# Reading an antibody interface with YafQ, mutation by mutation

The starting design was an antibody Fv modelled against YafQ, an mRNA interferase from Bacteroidota. Every structure and binding outcome here was computed, and nothing was measured. Numbering runs sequentially along each chain.

Target: MYQLEQTGKFKKDIKLAKKRGLDMRLLDEVVTHLVEKGSLPQKNKPHKLTGNYKGFWECHIQSDWLLVWEQDEAIRLITLTRTGTHSDLF

Starting design: VH: EVKLVESGGGLVAPGGSLKLSCAASGFTFSKYLMSWVRQTPEKRLEWVAYIDDDGDETYYPDTVKGRFTISRDNAKNTLYLQMSSLKSEDTAIYYCIRKTLIYSYWGQGTTLTVSS VL: DVLMTQTPLSLPVSLGDQASISCRSSQTIDDNFFNYDLEWYLQKPGQSPKLLIYRISRRASGVPDRFSGSGSGTDFTLKISRVEAEDLGVYYCFQAGEDTYTFGGGTKLEIK

Predicted complex (target, then binder):
């Protein structure tokens, strides 16, 4: 099981996601799986990012709803960094 | 290792002002929201302020709104609490807090006493 | 603001007893990282509060399994199956909402 942290910017992203009516149960399911397994099933399309986000992971919660995080395997720490639409994050 | 060290507490007369500091280390300070919590002599815990990672959003309960200002200096890894118009009920131990989704990290606290 | 009401205020026990502490919130709390989060803290004399339980029922790292959290909706309970001397102190429930964090009033667990 991994340790779990969030950034302040992620907390702002959650407020926006709730305002938009996004289903927080879907995000919770994905994050719970990530904390328990350290990986995600293929349906979430997990992959590493490049460029400005080199060293970060991304997945899909659902269509046009993304989760971005950092994962430190040495200390088994997941840091939730961003969530939202492609246009919100990129 | 996450470390939070508060300072600046002391004895202040009613109506006075005081600024608390919290030195942070062991994590990337600028990425995280921070908070102040106080513990009264009656052992009640009260959330008194929080500030987001870049300092744009702050939140206060009505008991301190307009009198307390939370701020941060991300270049110095330091959290602040500016307190003014102090009252006897502000007497407490003030803790610097980093709250995550699973854990909370508390400093050792600094004591404010408001007394004539 | 969300109000958190703890009972009892004081709970005298003998070592080895079971202890039960109640917390009621003024708003519904879900078992979800991203909605209201219900936690339990223990403050031993001379120390800052330490997390025991997060997300209603999940034990923090290093917390013995004699501590259990339960509840749903607005009613939550912390149970200690066999009280040990190291368990004495003041227990607080806590909620983290969108813009506010609130603590319960505290329950002092003490020897009869």
């Amino acid at each position: 099981m991994y340790q779990l942290e969030q950034t302040g910017k992620f907390k702002k992203d959650i407020k926006l996601a709730k305002k938009r009516g996004l289903d927080m149960r879907l995000l919770d399911e994905v994050v719970t799986h990530l904390v328990e397994k350290g990986s995600l099933p293929q349906k979430n399309k997990p992959h590493k990012l490049t460029g400005n986000y080199k060293g970060f992971w991304e997945c899909h919660i659902q269509s046009d709803w993304l989760l971005v995080w950092e994962q430190d395997e040495a200390i088994r720490l997941i840091t939730l960094t961003r969530t939202g639409t492609h246009s919100d994050l990129f | 290792e996450v470390k939070l060290v508060e300072s600046g507490g002391g004895l202040v007369a009613p109506g006075g002002s005081l600024k608390l500091s919290c030195a942070a280390s062991g994590f990337t300070f600028s990425k995280y929201l921070m908070s102040w919590v106080r513990q009264t002599p009656e052992k009640r815990l009260e959330w008194v302020a929080y500030i987001d990672d870049d300092g744009d959003e702050t939140y206060y309960p009505d008991t301190v709104k307009g009198r307390f200002t939370i701020s941060r200096d991300n270049a110095k890894n330091t959290l602040y609490l500016q307190m003014s118009s102090l009252k006897s009920e502000d007497t407490a131990i003030y803790y610097c807090i980093r709250k995550t989704l699973i854990y909370s990290y508390w400093g050792q606290g600094t004591t404010l006493t408001v007394s004539s | 603001d969300v109000l958190m009401t703890q009972t009892p205020l004081s709970l005298p026990v003998s070592l080895g007893d079971q202890a039960s502490i109640s917390c009621r919130s003024s708003q519904t709390i879900d078992d979800n990282f991203f909605n209201y989060d219900l936690e339990w803290y223990l403050q031993k004399p001379g120390q800052s509060p330490k997390l025991l339980i997060y997300r209603i029922s999940r034990r923090a790292s290093g917390v013995p399994d004699r501590f259990s959290g339960s509840g749903s909706g607005t009613d939550f309970t912390l149970k200690i199956s066999r009280v040990e001397a190291e368990d004495l102190g003041v227990y607080y429930c806590f909620q983290a909402g969108e813009d506010t964090y609130t603590f319960g009033g505290g329950t002092k667990l003490e020897i009869k």

The heavy-chain CDR-H3 lay against the target's strand at Leu4 to Gln6, while heavy-chain Asp52 and Tyr59 reached target Lys12 and Lys15 on the following helix. Light-chain Phe33 and Phe34 sat against a largely hydrophobic patch that included target Phe10, Ile14, Leu27 and Val31. Beside it, light-chain Arg55 formed a salt bridge with target Asp28.

## Round 1: heavy-chain Y59G / light-chain R55T

Predicted affinity was lower with heavy-chain Y59G and light-chain R55T, so the starting design remained the running best. Heavy-chain Tyr59 had hydrogen-bonded to target Lys15, and light-chain Arg55 had paired with target Asp28. Neither shorter replacement held a steady contact, and the pose shifted. New CDR-H3 contacts with the target strand apparently did not make up for the losses.

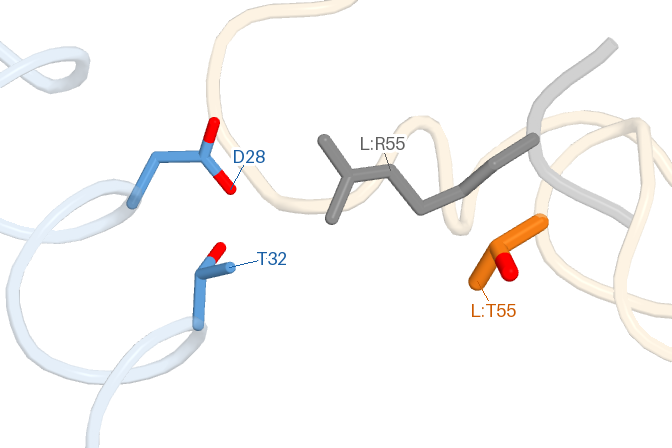
Light-chain R55T near target Asp28 and Thr32, with the old side chain gray, the new one orange and target residues blue. In every panel, a dashed line is a polar contact in that particular model; the text follows the consensus of the predictions, so the two can differ.

## Round 2: heavy-chain I102T

Heavy-chain I102T made computed binding go up and was carried forward. Isoleucine had only packed against target Leu4. Threonine kept that packing and added hydrogen bonds to target Gln3 and the Leu4 backbone. An exposed strand offers polar backbone groups, which probably explains the advantage of a small side chain with a hydroxyl.

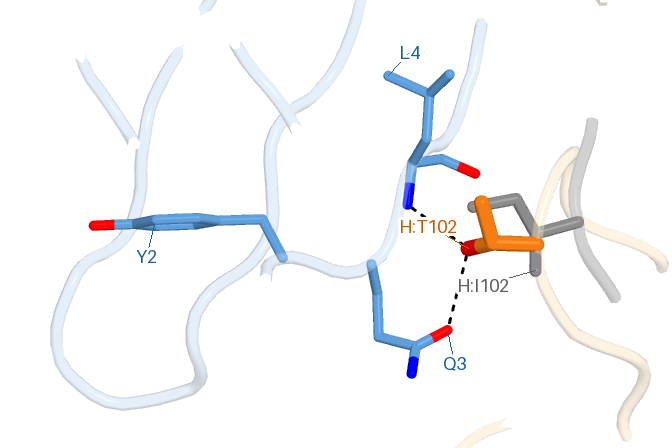
Heavy-chain I102T beside target Tyr2, Gln3 and Leu4.

## Round 3: heavy-chain L33F/T100D

With heavy-chain L33F/T100D, the design was predicted to bind more tightly and became the running best. Phe33 kept leucine's contacts with target Gly8 and Lys11 and extended to Lys12. At heavy-chain position 100, a hydrogen bond to the target's Leu4 backbone gave way to one with the Gln6 backbone, although aspartate brought a like charge close to target Glu5.

Heavy-chain Thr102 also gained a backbone-to-backbone bond with target Leu4. Better seating along the strand may have outweighed the repulsion, but this round could not separate the two mutations.

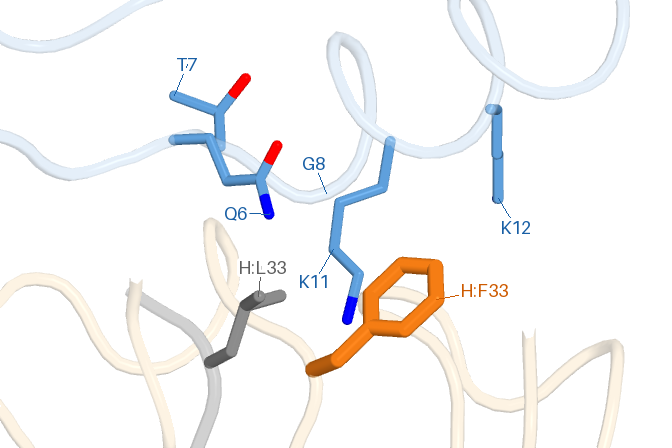
Heavy-chain L33F with target Gln6, Thr7, Gly8, Lys11 and Lys12.

## Round 4: heavy-chain D100L/L101I

Heavy-chain D100L/L101I was expected to be a much weaker binder and was dropped. Leu100 removed the like charge near target Glu5, but also the hydrogen bond to the target's Gln6 backbone. Ile101 gained a backbone bond with target Leu4, yet both it and heavy-chain Tyr103 lost contact with Glu5. Relieving an apparent repulsion was not enough in this pair.

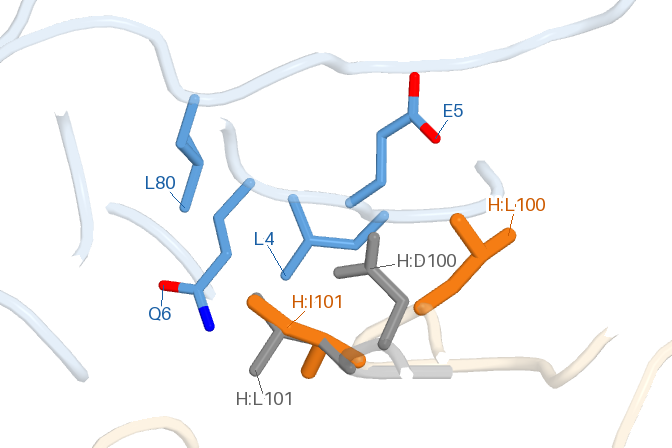
Heavy-chain D100L/L101I against target Leu4, Glu5, Gln6 and Leu80.

## Round 5: heavy-chain D52N/L101Y/T102V

Computed binding fell sharply with heavy-chain D52N/L101Y/T102V, and none of them was kept. Neutral Asn52 lost the salt bridge to target Lys12. Val102, shaped like threonine but lacking its hydroxyl, lost the hydrogen bonds to target Gln3 and Leu4. Tyr101 did bond to target Leu4 and Gln6, but the pose moved and CDR-H1 lost its bonds to target Glu5 and Gly8.

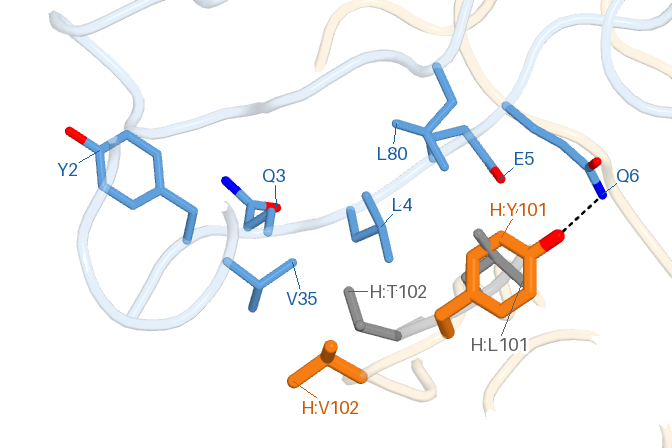
Heavy-chain L101Y/T102V with target Tyr2 through Gln6, Val35 and Leu80.

## Round 6: heavy-chain F33I / light-chain R58K

Heavy-chain F33I with light-chain R58K left predicted affinity about level, and the running best stood. Heavy-chain Ile33 packed only on target Lys11, giving up Gly8 and Lys12. Light-chain Lys58 merely grazed target Glu36, where arginine had formed a salt bridge. Those contacts seemed dispensable, though a new backbone bond from light-chain Glu98 to target Lys11 may have compensated.

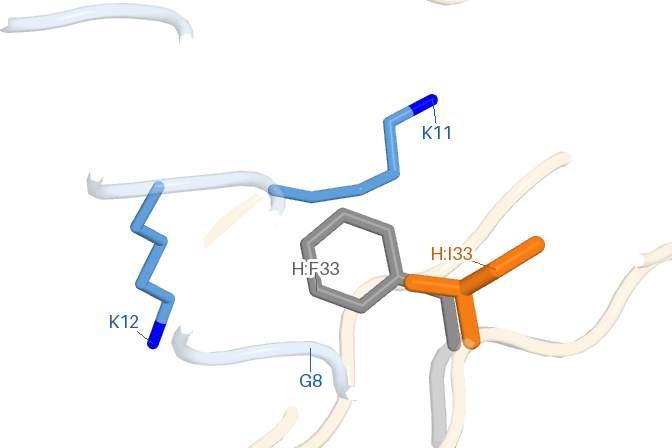
Heavy-chain F33I near target Gly8, Lys11 and Lys12.

## Round 7: light-chain F34V

Light-chain F34V was predicted to bind more weakly, so phenylalanine stayed. It had packed among target Phe10, Ile14, Leu27, Asp28, Val31 and Leu80, with its backbone bonded to Lys18. Valine reached only target Ile14 and Met24, and hydrogen bonds elsewhere to target Gln3, Lys15 and Thr32 disappeared. Valine was probably too small to fill this hydrophobic pocket.

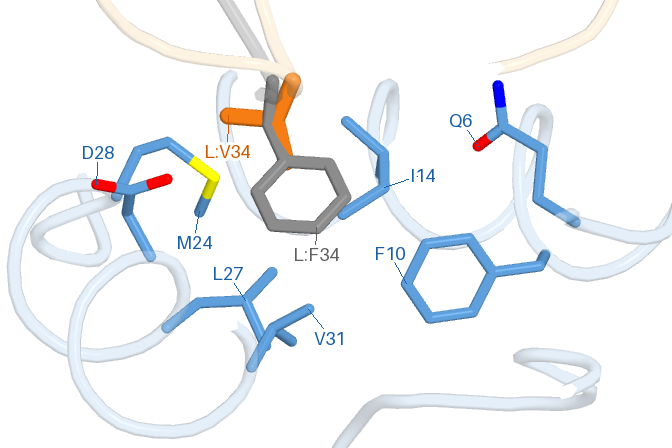
Light-chain F34V among target Gln6, Phe10, Ile14, Met24, Leu27, Asp28 and Val31.

## Round 8: heavy-chain R98T/D100L / light-chain R55F

Predicted affinity was far lower for heavy-chain R98T/D100L with light-chain R55F, and the set was discarded. Heavy-chain Thr98 lost the salt bridge to target Glu5, and Leu100 again lacked the bond to the target's Gln6 backbone. Light-chain Phe55 gave up arginine's bonds to target Asp28 and Thr32 for a faint touch on Leu4. Leaving these acidic target residues without their partners was plausibly costly, though the blame could not be divided.

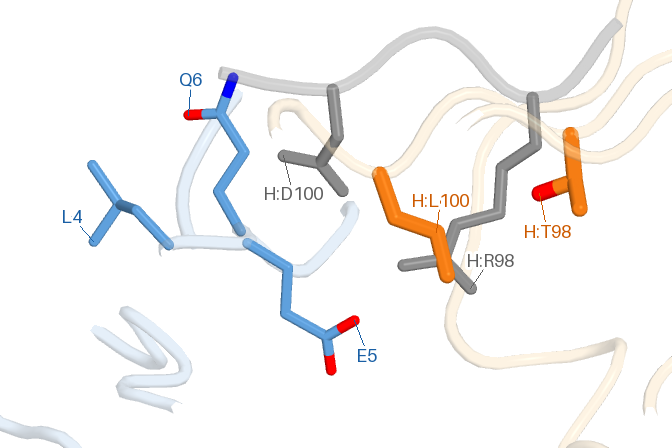
Heavy-chain R98T/D100L beside target Leu4, Glu5 and Gln6.

## Round 9: heavy-chain Y32Q/T102S/Y103S

Computed binding hardly moved with heavy-chain Y32Q/T102S/Y103S, which did not replace the running best. Both tyrosines had packed on and hydrogen-bonded to target Glu5, and their replacements made little or no contact. Ser102 lost the bond to target Gln3 but kept the packing and backbone bonds at Leu4. This suggested that gripping the target's backbone mattered more than either ring.

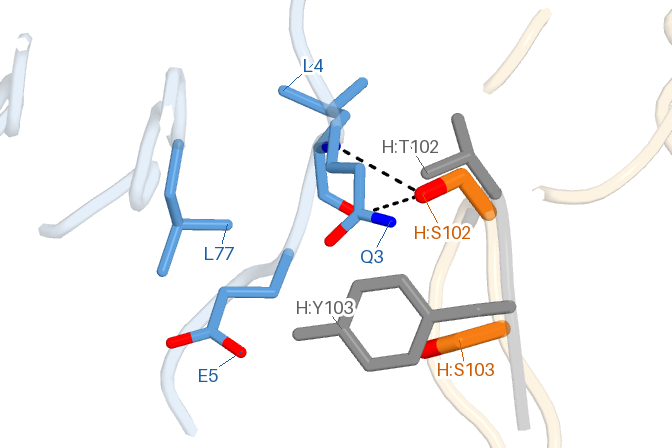
Heavy-chain T102S/Y103S with target Gln3, Leu4, Glu5 and Leu77.

## Round 10: heavy-chain Y103T

On its own, heavy-chain Y103T was predicted to bind about as tightly as the running best and was not adopted. Tyrosine had packed on target Gln3 and Glu5 and hydrogen-bonded to the latter, whereas threonine only brushed Gln3. As with serine in round 9, the ring appeared to add little.

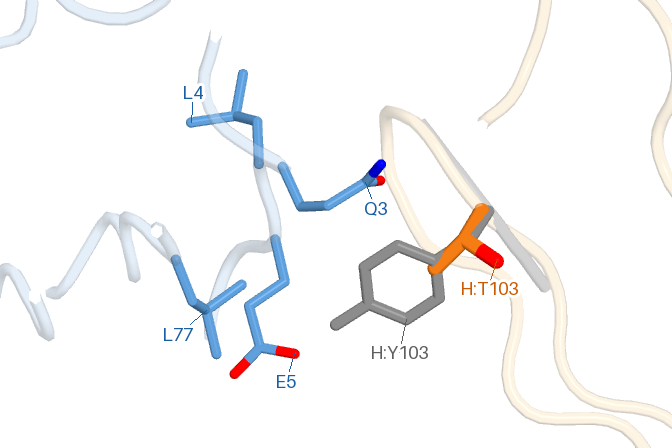
Heavy-chain Y103T near target Gln3, Leu4, Glu5 and Leu77.

## Round 11: heavy-chain F33A

Heavy-chain F33A made no appreciable difference to predicted affinity, and Phe33 was retained. Packing on target Gly8, Lys11 and Lys12 shrank to a slight touch on Lys11. Since both isoleucine and alanine were tolerated, T100D looked the likelier source of the gain in round 3, although it was never tested alone.

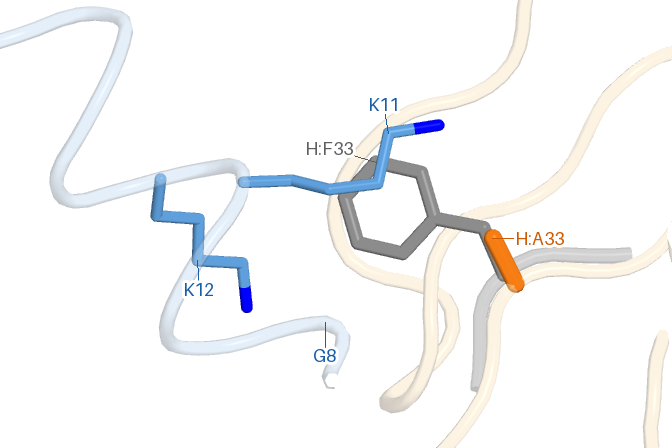
Heavy-chain F33A facing target Gly8, Lys11 and Lys12.

## Round 12: heavy-chain D52N/D100T / light-chain N32E

Combining heavy-chain D52N/D100T with light-chain N32E sent computed binding steeply down, so the running best was unchanged. Heavy-chain Asn52 lost target Lys12, and Thr100 only skimmed the target strand. Light-chain Glu32 lost asparagine's bond to the target's Met24 backbone and placed an acid near target Asp28. The pose shifted, as it had in round 5, which shared D52N, but neither round isolated that mutation.

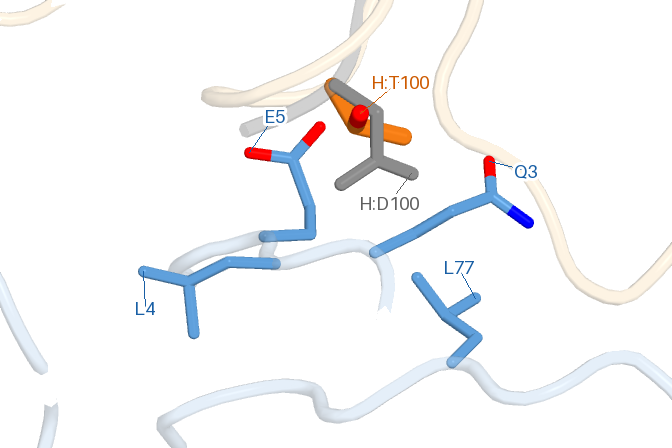
Heavy-chain D100T near target Gln3, Leu4, Glu5 and Leu77, with the old binder laid onto the new pose.

## Round 13: heavy-chain D54N/R98G / light-chain F33H

Heavy-chain D54N/R98G plus light-chain F33H gave a design expected to be a far weaker binder, and it was set aside. Heavy-chain Asp54 and Arg98 had formed salt bridges with target Lys12 and Glu5, respectively, and light-chain Phe33 had packed on target Leu4 and Val31. The mutant could not be placed reliably on the target, so its new contacts could not be interpreted.

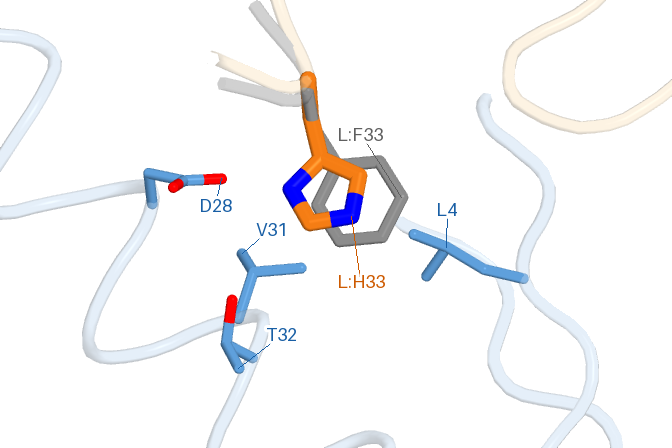
Light-chain F33H with target Leu4, Asp28, Val31 and Thr32.

## Round 14: heavy-chain T102L / light-chain D31R/R55N

With heavy-chain T102L and light-chain D31R/R55N, the design was predicted to bind much more weakly and was not kept. Heavy-chain Leu102 packed on target Leu4 without any of threonine's hydrogen bonds. Light-chain Asn55 lost target Asp28 and Thr32. Light-chain Asp31 had only grazed target Asp28, and arginine there found no steady partner despite its complementary charge.

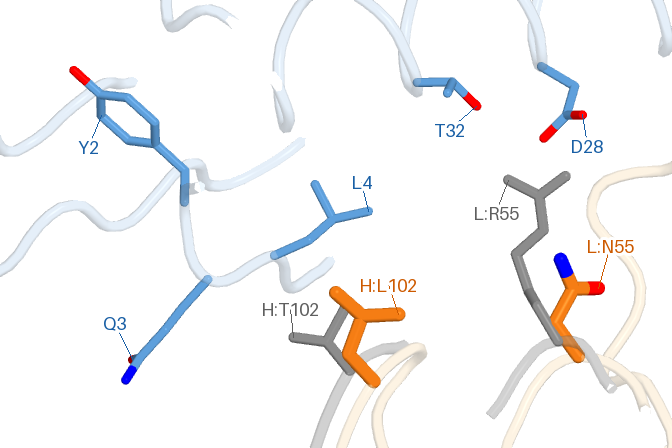
Heavy-chain T102L and light-chain R55N with target Tyr2, Gln3, Leu4, Asp28 and Thr32.

## Round 15: heavy-chain K31R / light-chain Y36N/A96D

Predicted affinity was higher with heavy-chain K31R and light-chain Y36N/A96D, and all three entered the running best. Heavy-chain Arg31 kept the backbone bond to target Gly8 and added a salt bridge to target Glu70, which lysine had made in the starting design but no longer held. Neither light-chain position had steady target contact before or after. The bridge was the visible explanation, but indirect light-chain effects could not be excluded.

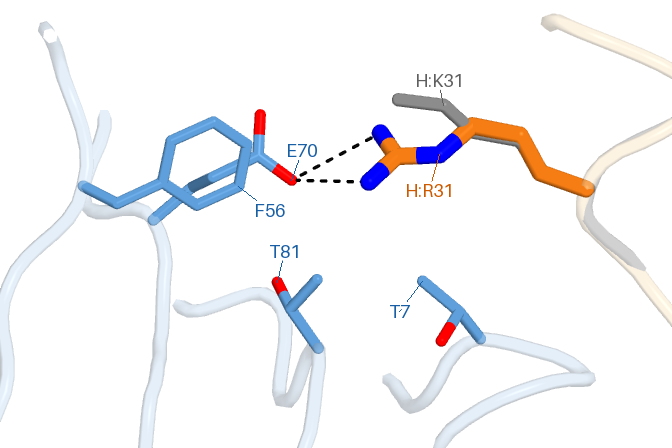
Heavy-chain K31R with target Thr7, Phe56, Glu70 and Thr81.

## Round 16: light-chain R58K

Light-chain R58K alone left computed binding essentially unchanged, and arginine was kept. The salt bridge to target Glu36 dwindled to a marginal contact, as in round 6, suggesting that this pairing contributed little.

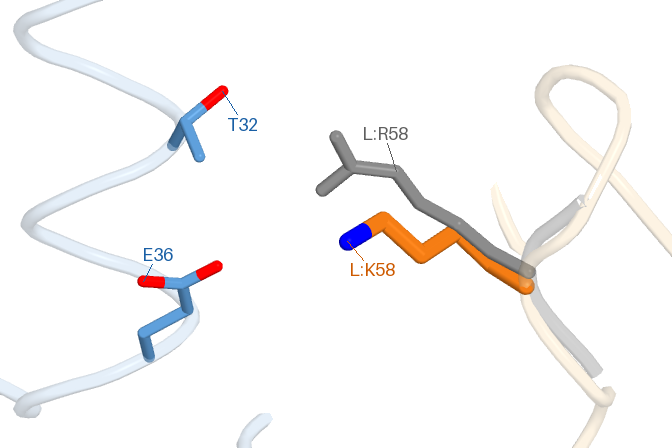
Light-chain R58K near target Thr32 and Glu36.

## The final design and what YafQ wants

The best design overall came from round 15 and carried heavy-chain K31R/L33F/T100D/I102T and light-chain Y36N/A96D. Its interface was modelled with confidence, and it was predicted to bind far more tightly than the start.

Final design: VH: EVKLVESGGGLVAPGGSLKLSCAASGFTFSRYFMSWVRQTPEKRLEWVAYIDDDGDETYYPDTVKGRFTISRDNAKNTLYLQMSSLKSEDTAIYYCIRKDLTYSYWGQGTTLTVSS VL: DVLMTQTPLSLPVSLGDQASISCRSSQTIDDNFFNNDLEWYLQKPGQSPKLLIYRISRRASGVPDRFSGSGSGTDFTLKISRVEAEDLGVYYCFQDGEDTYTFGGGTKLEIK

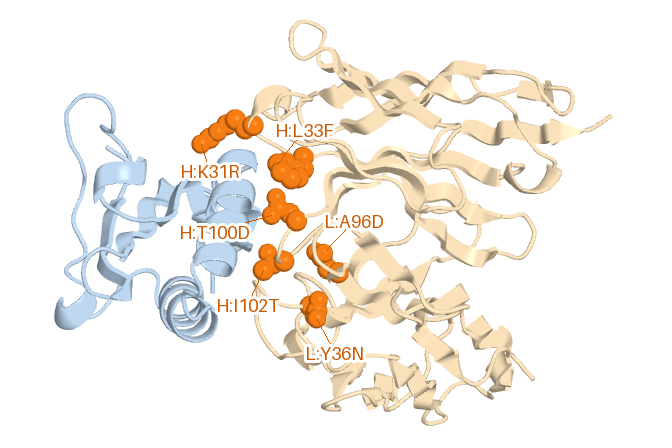
The whole final complex, with the target pale blue, the binder pale orange and side chains that differ from the start as orange spheres.

The clearest preferences came from single mutations. The predictions favored a small hydroxyl-bearing residue at heavy-chain 102, bonding to the target's Leu4 backbone, and a large hydrophobic ring at light-chain 34, filling the pocket around target Phe10, Ile14 and Leu27.

On the less direct evidence of combined mutations, they favored heavy-chain Asp100 against the target's Gln6 backbone, along with matched charges around the site. That meant acids at heavy-chain 52 and 54 for target Lys12, arginines at heavy-chain 31 and 98 for target Glu70 and Glu5, and light-chain Arg55 for target Asp28. Heavy-chain 33 and 103 tolerated much smaller side chains, and light-chain 58 accepted lysine.

The predictions argued against shrinking light-chain Phe34, putting purely hydrophobic side chains at heavy-chain 100 or 102, and neutralizing the partners of target Glu5, Lys12 and Asp28.